The binder covers a mostly helical surface of an HPt domain-containing protein from Candida/Metschnikowiaceae, where nonpolar side chains lie among polar and charged ones. The binder is an antibody Fv with a heavy chain (HC) and a light chain (LC).

Target sequence: MSQEQKEKLEKSGLVEWSVFSELVAMDEDEEEFSKGLCQTFVNQFKETAQEIDDNLKSKNLEKLSSLGHYLKGSAAALGLKSISTQCERIQNYGHRVNFDNFKPEKDVDEETDEFWITLIQDAVNKAKSGFEESKAALDEYFEDEL

Starting design: VH: QVQLVQSGAEVKKPGSSVKVSCKASGYSFTIFQMHWVRQAPGQGLEWIGYIALLNDDTEYNQKFKDKATITADESTNTAYMELSSLRSEDTAVYYCARTLLGVEYWGQGTLVTVSS VL: DIQMTQSPSTLSASVGDRVTITCSASSSSVLVHWYQQKPGKAPKLLIYTASNLASGVPARFSGSGSGTEFTLTISSLQPDDFATYYCHQEYIRDNTFGQGTKVEVK

The two are predicted to dock like this:
């Protein structure tokens, strides 16, 4: 990738450069290593997001927590903080932990599973938005659709 | 090239403890999650736990919560797994593994034998 | 605790055969991964999250399933595929491997 493309991605704020640059450095030892990881994440996010949507419908908080935990680790390892932050919310809300004291617009009894589903839905929406922005920046960086 | 090199085989007495090391070489130690898995002779695989330094995450198999302690030293790129109160049933090959998004690296394994 | 039951425990097959290994979870809220292990070697990740092929794994390997039933399929067995296969479940801080399925020469 050109120096201009690296600087553009870094300045976007969409990736934590201290993390992502370490993956790019591994391209010296293994051809297209960083691109391969990003492609795998794009595929993982799409499939896992669908599974998250299904479990939101069935209100399976335990599965939602596991899926959030899984995506959080993957997103963080690529430096995709806008996604990993929302996946952390999914993980904690699925365990019925309001660690960030988020208040939904809808007034829902905190003693119900509907409360936690409402909070998870907000985090999922934001994770999907972060994903679209991040993918667009990475598509431009790699000059290819991931 | 990424490699995971584990400490050598250990012979221990019941009631003692053991600390197995796993030294990573290659790029970033902190980005990949480090897992520990054991395999008793002729038996299947058992997951012990993992450490992920990047997001301050450590998880243990419930069976091992009071038995295993997983730590890491970023300055030496080394992960550790300590087992306490060893019993003969803890005789196994212990593996470290780094994994991320379908990319994985395994150590060569460390045989820990617990016998009188 | 989650139990993972693999079937069969041993499978005799020839090169070119379609091989199917199943794994049943005692809970429907699991993430399932599949591993290959050859004698004297560390396990190798084949499939993560039921159906995602790991980096460098040949396309003849596939995974499917949801809920409590999961399947690993080898579409056309190759000589390199004689090994033991493990399913692995991930569920709320509880990770468990199945007992293993040994795929051996018929």
């Amino acid at each position: 990738m050109s120096q201009e493309q690296k600087e553009k991605l870094e300045k976007s704020g969409l990736v934590e450069w201290s993390v992502f640059s370490e993956l790019v450095a591994m391209d010296e030892d293994e051809e297209e290593f960083s691109k391969g990881l990003c492609q795998t994440f794009v595929n993982q996010f799409k499939e896992t997001a669908q599974e998250i949507d299904d479990n939101l419908k069935s209100k399976n908080l335990e599965k939602l927590s596991s899926l959030g935990h899984y995506l959080k680790g993957s997103a963080a390892a690529l430096g995709l903080k806008s996604i990993s932050t929302q996946c952390e919310r999914i993980q904690n809300y699925g365990h019925r932990v309001n660690f960030d004291n988020f208040k939904p617009e809808k007034d829902v009894d905190e003693e119900t599973d509907e409360f936690w589903i409402t909070l998870i839905q907000d985090a999922v929406n934001k994770a999907k938005s972060g994903f679209e922005e991040s993918k667009a920046a990475l598509d431009e960086y790699f000059e290819d659709e991931l | 090239q990424v490699q995971l090199v584990q400490s050598g085989a250990e012979v221990k007495k019941p009631g003692s403890s053991v600390k197995v090391s796993c030294k990573a070489s290659g790029y970033s130690f902190t980005i990949f999650q480090m897992h520990w898995v054991r395999q008793a002779p002729g038996q299947g695989l058992e997951w012990i736990g993992y450490i992920a330094l990047l997001n301050d995450d450590t998880e243990y198999n419930q069976k091992f919560k009071d038995k295993a302690t997983i730590t890491a030293d970023e300055s030496t790129n080394t992960a550790y797994m300590e087992l306490s109160s060893l019993r003969s049933e803890d005789t196994a090959v212990y593996y470290c593994a780094r994994t991320l998004l379908g990319v994985e690296y395994w150590g060569q394994g460390t045989l820990v034998t617990v016998s009188s | 605790d989650i139990q993972m039951t693999q079937s069969p425990s041993t499978l005799s097959a020839s090169v070119g055969d379609r091989v199917t290994i199943t794994c049943s979870a005692s809970s429907s809220s699991v993430l399932v991964h599949w591993y290959q292990q050859k004698p004297g070697k560390a396990p190798k990740l084949l499939i993560y999250t039921a159906s995602n092929l790991a980096s460098g794994v040949p396309a003849r390997f596939s995974g499917s399933g949801s809920g409590t039933e999961f399947t690993l399929t080898i579409s056309s067995l190759q000589p390199d595929d004689f090994a033991t296969y493990y399913c692995h479940q991930e569920y709320i801080r509880d990770n468990t491997f199945g007992q293993g399925t040994k795929v051996e020469v018929k």

Every structure here, and every verdict on whether binding rises, falls or holds, is computed rather than measured. Numbering runs sequentially along each chain and follows no antibody scheme. Residues marked HC or LC belong to the binder, and all others to the target. Each variant is compared with the parent, the best design so far, and its substitutions carry forward only if it becomes the new parent.

Q: For binding to the target, is HC L101V with LC T49L an upgrade or a downgrade?

A: Neither; the prediction is a sideways move. HC Leu101 lies against Leu37, Thr40, Phe41, Ser74 and Leu78, and the shorter valine keeps all but Leu37. LC Leu49 reaches Gln44 and Tyr70, whereas threonine has no lasting partner. Gains and losses may cancel.

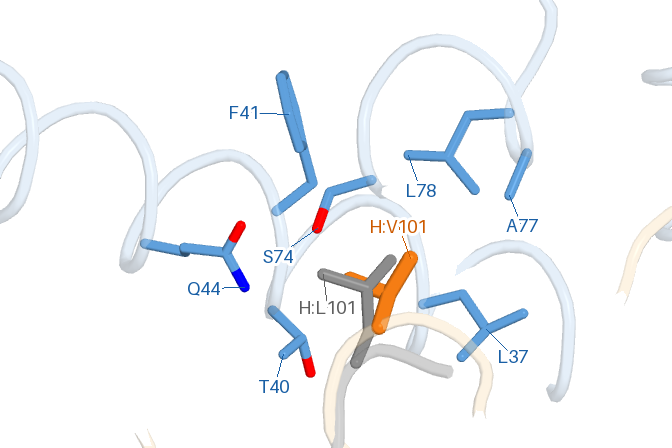
HC L101V, with the old side chain gray, the new one orange, and target residues including Leu37, Thr40 and Phe41 blue. In every panel, a dashed line is a polar contact in that particular model; the text counts only contacts that most of the models share.

Q: Which direction does affinity move with LC L31I and LC Y91G?

A: Nowhere; predicted affinity stays put. LC Ile31 rests on Tyr70 just as leucine does, as might be expected of similar nonpolar side chains. Neither tyrosine nor glycine at LC 91 engages the target consistently.

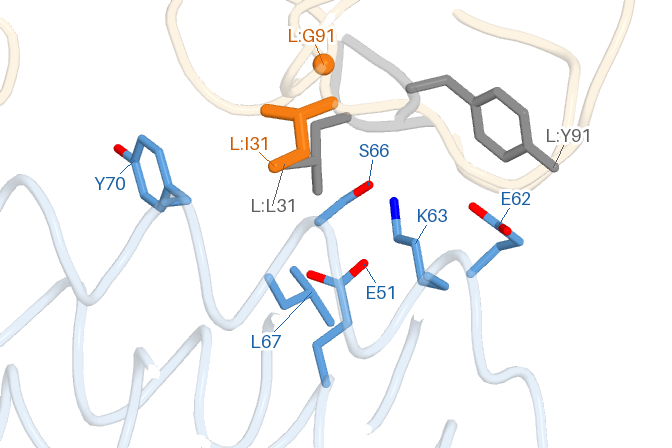
LC L31I and LC Y91G, with target Ser66, Leu67 and Tyr70.

Q: How would binding shift if the binder took on HC Y105W and LC S29E?

A: It is predicted not to shift. HC Tyr105 only grazes Glu30 and Phe33, while tryptophan settles against Met26 and Phe33. LC Glu29 meets Lys63 more fully than serine does. HC Leu54 leaves Ala76, but the contacts do not clearly explain the lack of gain.

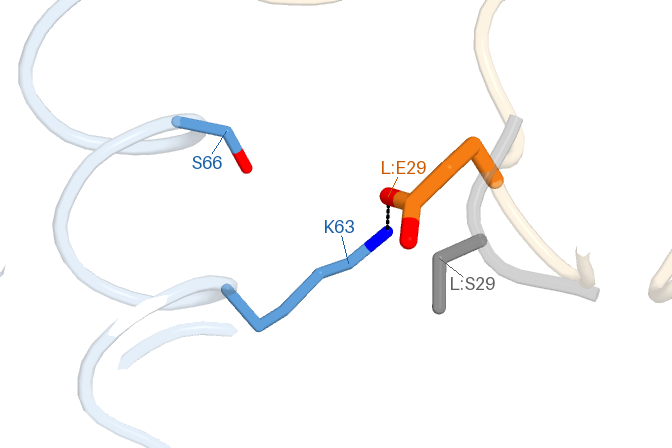
LC S29E with target Lys63 and Ser66, the old binder overlaid on the new pose.

Q: Would HC N55D with HC Y105F be worth keeping for binding purposes?

A: Not especially; computed binding barely changes. Aspartate at HC 55 skims Lys72 and Gly73 as asparagine does, forming no salt bridge despite its charge. Phenylalanine at HC 105 gives up only tyrosine's faint contacts with Glu30 and Phe33.

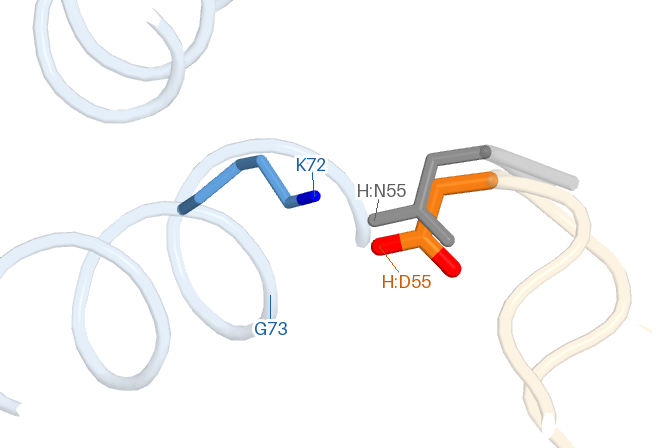
HC N55D, with target Lys72 and Gly73.

Q: Would HC L54F with LC S51I hurt the binder's grip?

A: Yes, modelled binding weakens. HC Leu54 sits against Ala76, whereas phenylalanine moves to Gly73, and HC Ile31 loses Val19. LC 51 has no stable target contact in either form. The ring may fit poorly, though this pair alone cannot assign blame.

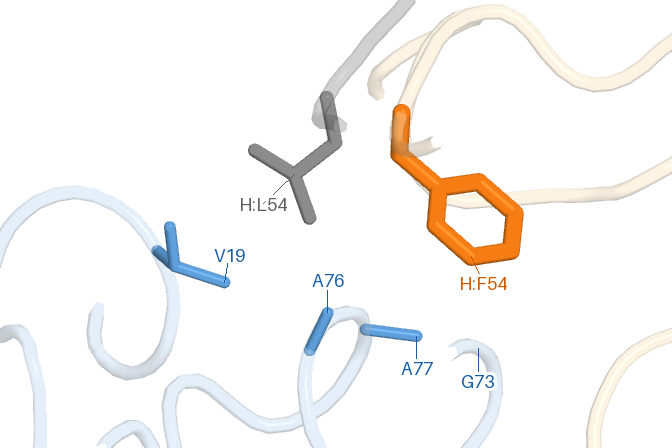
HC L54F, with target Val19, Gly73 and Ala76.

Q: Is HC L54F alone an upgrade or a downgrade?

A: A large predicted downgrade. Phenylalanine keeps leucine's contact with Ala76 and adds Ala77, but the binder shifts and HC Ile31 again loses Val19. Small alanine side chains leave the helix backbone close by, so a rigid ring may fit here only by displacing the binder.

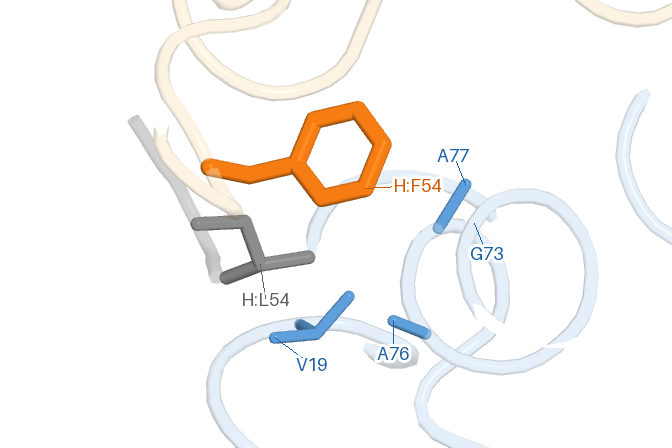
HC L54F, with target Val19, Ala76 and Ala77.

Q: Which direction does affinity move with HC L101T?

A: Downward, in the prediction. Threonine retains Leu37 and Thr40 but loses Phe41, Ser74 and Leu78. The binder repositions, and LC Leu31 leaves Tyr70. Similarly sized valine is tolerated alongside LC T49L, which suggests that threonine's hydroxyl is unwelcome in this largely nonpolar patch.

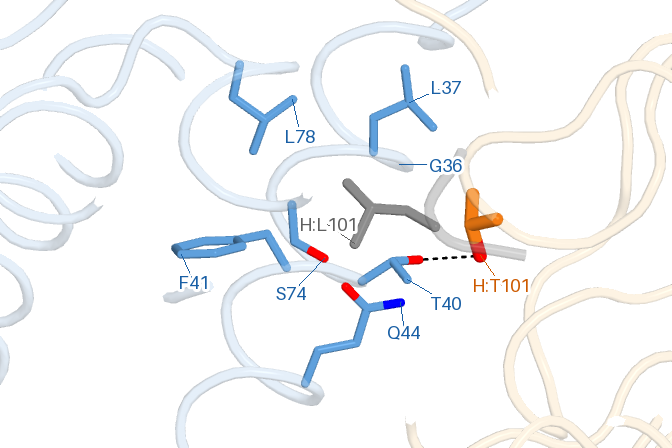
HC L101T, with target Leu37, Thr40, Phe41 and Leu78.

Q: How would binding shift with HC V103F and LC L31I?

A: It is predicted to weaken sharply. In the parent, HC Val103 meets Phe33 and Leu37, and LC Leu31 meets Tyr70. The variant cannot be placed reliably on the target, so its contacts are unknown. Crowding by the new ring is plausible, since LC L31I is tolerated in another pairing, but neither substitution is tested alone.

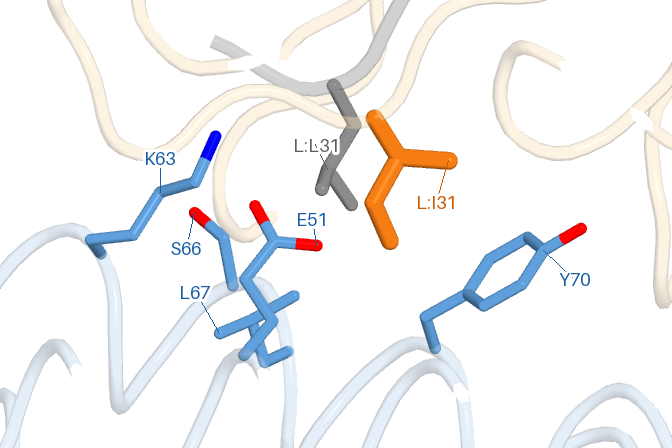
LC L31I with target Leu67 and Tyr70, the variant overlaid on the earlier design's pose.

Q: Would LC S29V with LC Y91G be worth keeping?

A: Yes, predicted binding improves, and this becomes the parent. LC Val29 only brushes Lys63, as serine does, and LC Gly91 grazes Ser66 where tyrosine has no regular contact. Elsewhere, LC Ser28 gains a hydrogen bond to Lys63, HC Tyr50 meets His69, and HC Leu101 trades Leu78 for Gln44. The benefit may be indirect, through resettled loops, and neither substitution can claim it alone.

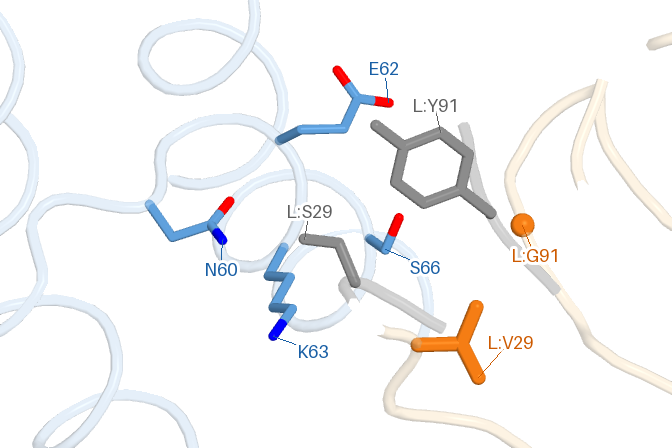
LC S29V and LC Y91G, with target Glu62, Lys63 and Ser66.

Q: Would HC F32E with HC Q33L hurt the binder's grip?

A: Yes, computed binding weakens greatly. HC Phe32 lies against Met26, whereas glutamate merely skims Ala77. Leucine at HC 33 swaps a faint contact with Gly73 for one with His69, and HC Tyr50 loses its hydrogen bond to His69. Replacing methionine's aromatic partner with a charge may be costly, though the two effects are not separated.

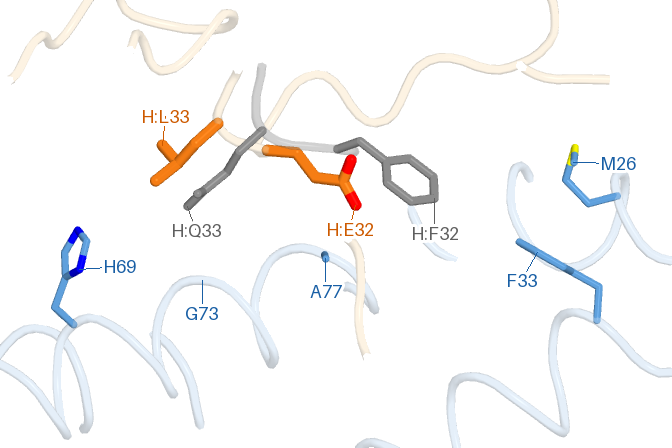
HC F32E and HC Q33L, with target Met26, His69 and Ala77.

Q: Is HC L101G with LC I92Y an upgrade or a downgrade?

A: A steep predicted downgrade, with no dependable bound arrangement. In the parent, HC Leu101 touches Leu37, Thr40, Phe41, Gln44 and Ser74, while LC Ile92 touches His69 and Gln91. Glycine removes a well-seated side chain and tyrosine adds bulk; either could contribute.

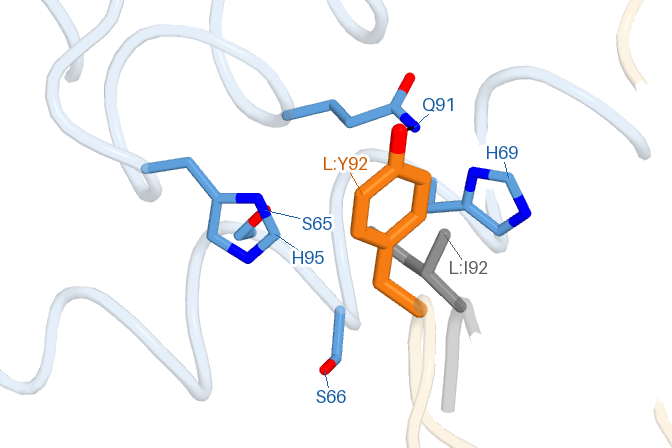
LC I92Y, with target His69, Gln91 and His95.

Q: Which direction does affinity move with HC V103A and LC I92E?

A: Nowhere; modelled affinity stays level. LC Glu92 keeps isoleucine's contacts with His69 and Gln91 and adds hydrogen bonds to Ser65, Gln91 and His95. HC Ala103 loses valine's light touch on Phe33 and Leu37. One change may offset the other.

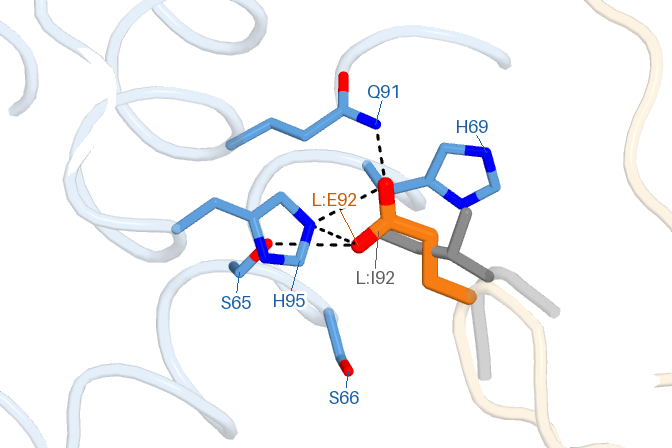
LC I92E, with target Ser65, Gln91 and His95.

Q: How would binding shift if the binder took on HC L101Q?

A: It is expected to weaken greatly. Glutamine leaves leucine's whole site around Leu37, Thr40 and Phe41 and lies against Gly36. The binder moves, separating HC Leu100 from Ala77 and LC Ser28 from Lys63. As with threonine, burying a polar group here is probably unfavorable.

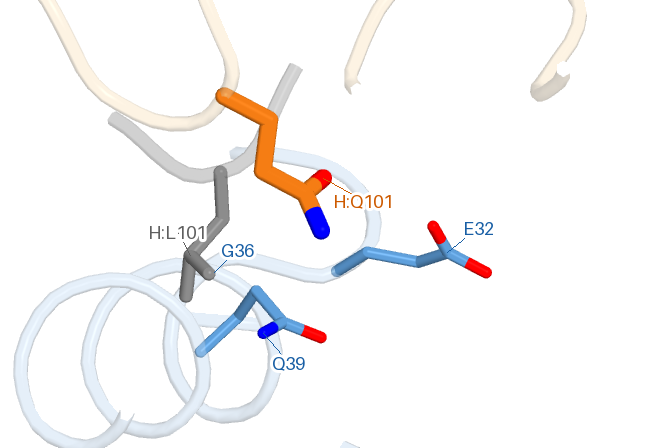
HC L101Q with target Glu32, Gly36 and Gln39, the old binder overlaid on the new pose.

Q: Would HC L54D be worth keeping?

A: No, predicted binding declines. In this parent HC Leu54 rests on Val19, while aspartate finds no lasting partner. HC Tyr50 also loses its packing with His69, and LC Thr49 its hydrogen bond to Gln44. A short, charged side chain seems poorly matched to this nonpolar spot.

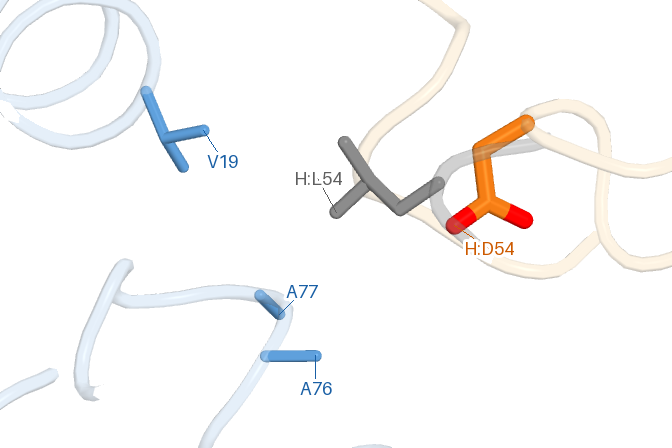
HC L54D, with target Val19, Ala76 and Ala77.

Q: Would LC I92E alone hurt the binder's grip?

A: No, modelled binding improves, and this becomes the parent. Glutamate preserves isoleucine's contacts with His69 and Gln91 and again hydrogen bonds to Ser65, Gln91 and His95. Its carboxylate likely suits these donors, which isoleucine cannot satisfy. By comparison, HC V103A appears to cancel this benefit in the earlier pair.

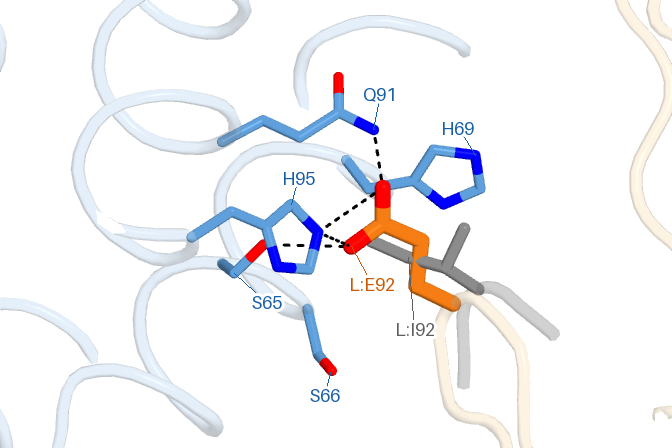
LC I92E, with target Ser65, His69, Gln91 and His95.

Q: Is HC A52F with HC D57E an upgrade or a downgrade?

A: A predicted upgrade, and both carry forward. HC Ala52 has no consistent contact, but phenylalanine reaches Gly73, whose lack of a side chain may leave room for a ring. HC Asp57 only skims Lys72, whereas the longer glutamate forms a salt bridge with it. Both plausibly help, but their shares are unknown.

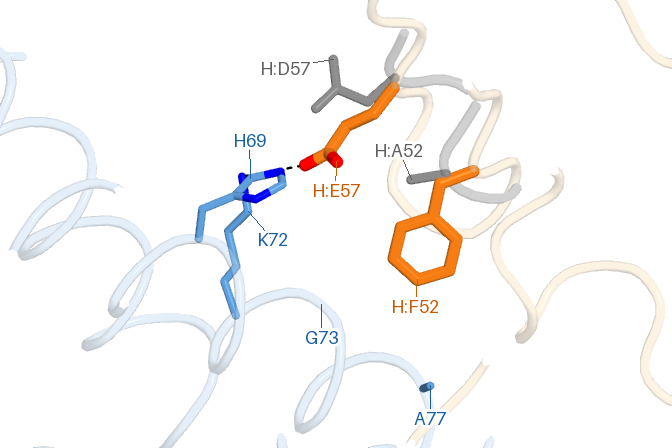
HC A52F and HC D57E, with target Lys72 and Gly73.

The best design overall combines LC S29V, LC Y91G, LC I92E, HC A52F and HC D57E, and is predicted to bind far better than the start.

Final design: VH: QVQLVQSGAEVKKPGSSVKVSCKASGYSFTIFQMHWVRQAPGQGLEWIGYIFLLNDETEYNQKFKDKATITADESTNTAYMELSSLRSEDTAVYYCARTLLGVEYWGQGTLVTVSS VL: DIQMTQSPSTLSASVGDRVTITCSASSSVVLVHWYQQKPGKAPKLLIYTASNLASGVPARFSGSGSGTEFTLTISSLQPDDFATYYCHQEGERDNTFGQGTKVEVK

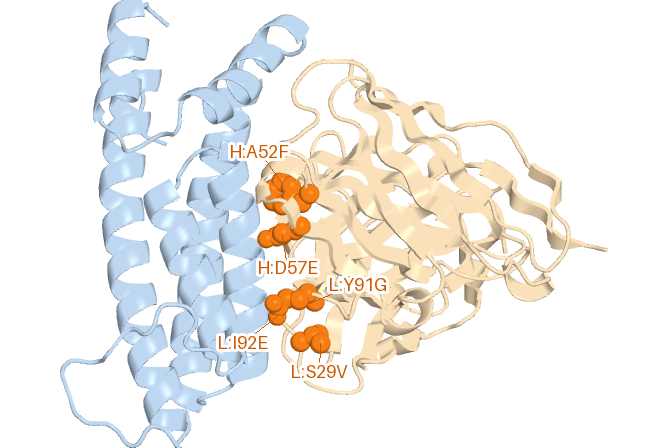
The final complex, with the target pale blue, the binder pale orange, and side chains that differ from the start as orange spheres.

The predictions favor a nonpolar core: HC Leu101 against Leu37, Phe41 and Leu78, flanked by HC Leu100 and HC Val103, with HC Phe32 on Met26 and a medium-sized aliphatic residue at HC 54 on Val19 and Ala76. Around it they favor well-matched polar groups, most clearly LC Glu92 facing Ser65, Gln91 and His95. HC Phe52 with HC Glu57, and LC Val29 with LC Gly91, are supported only as pairs.

They disfavor polar residues at HC 101, phenylalanine or aspartate at HC 54, and shrinking HC 103 to alanine. Paired variants also counsel caution over glycine at HC 101, tyrosine at LC 92, phenylalanine at HC 103 and glutamate at HC 32. Added contacts alone do not ensure a predicted gain, especially when the core loses its seat.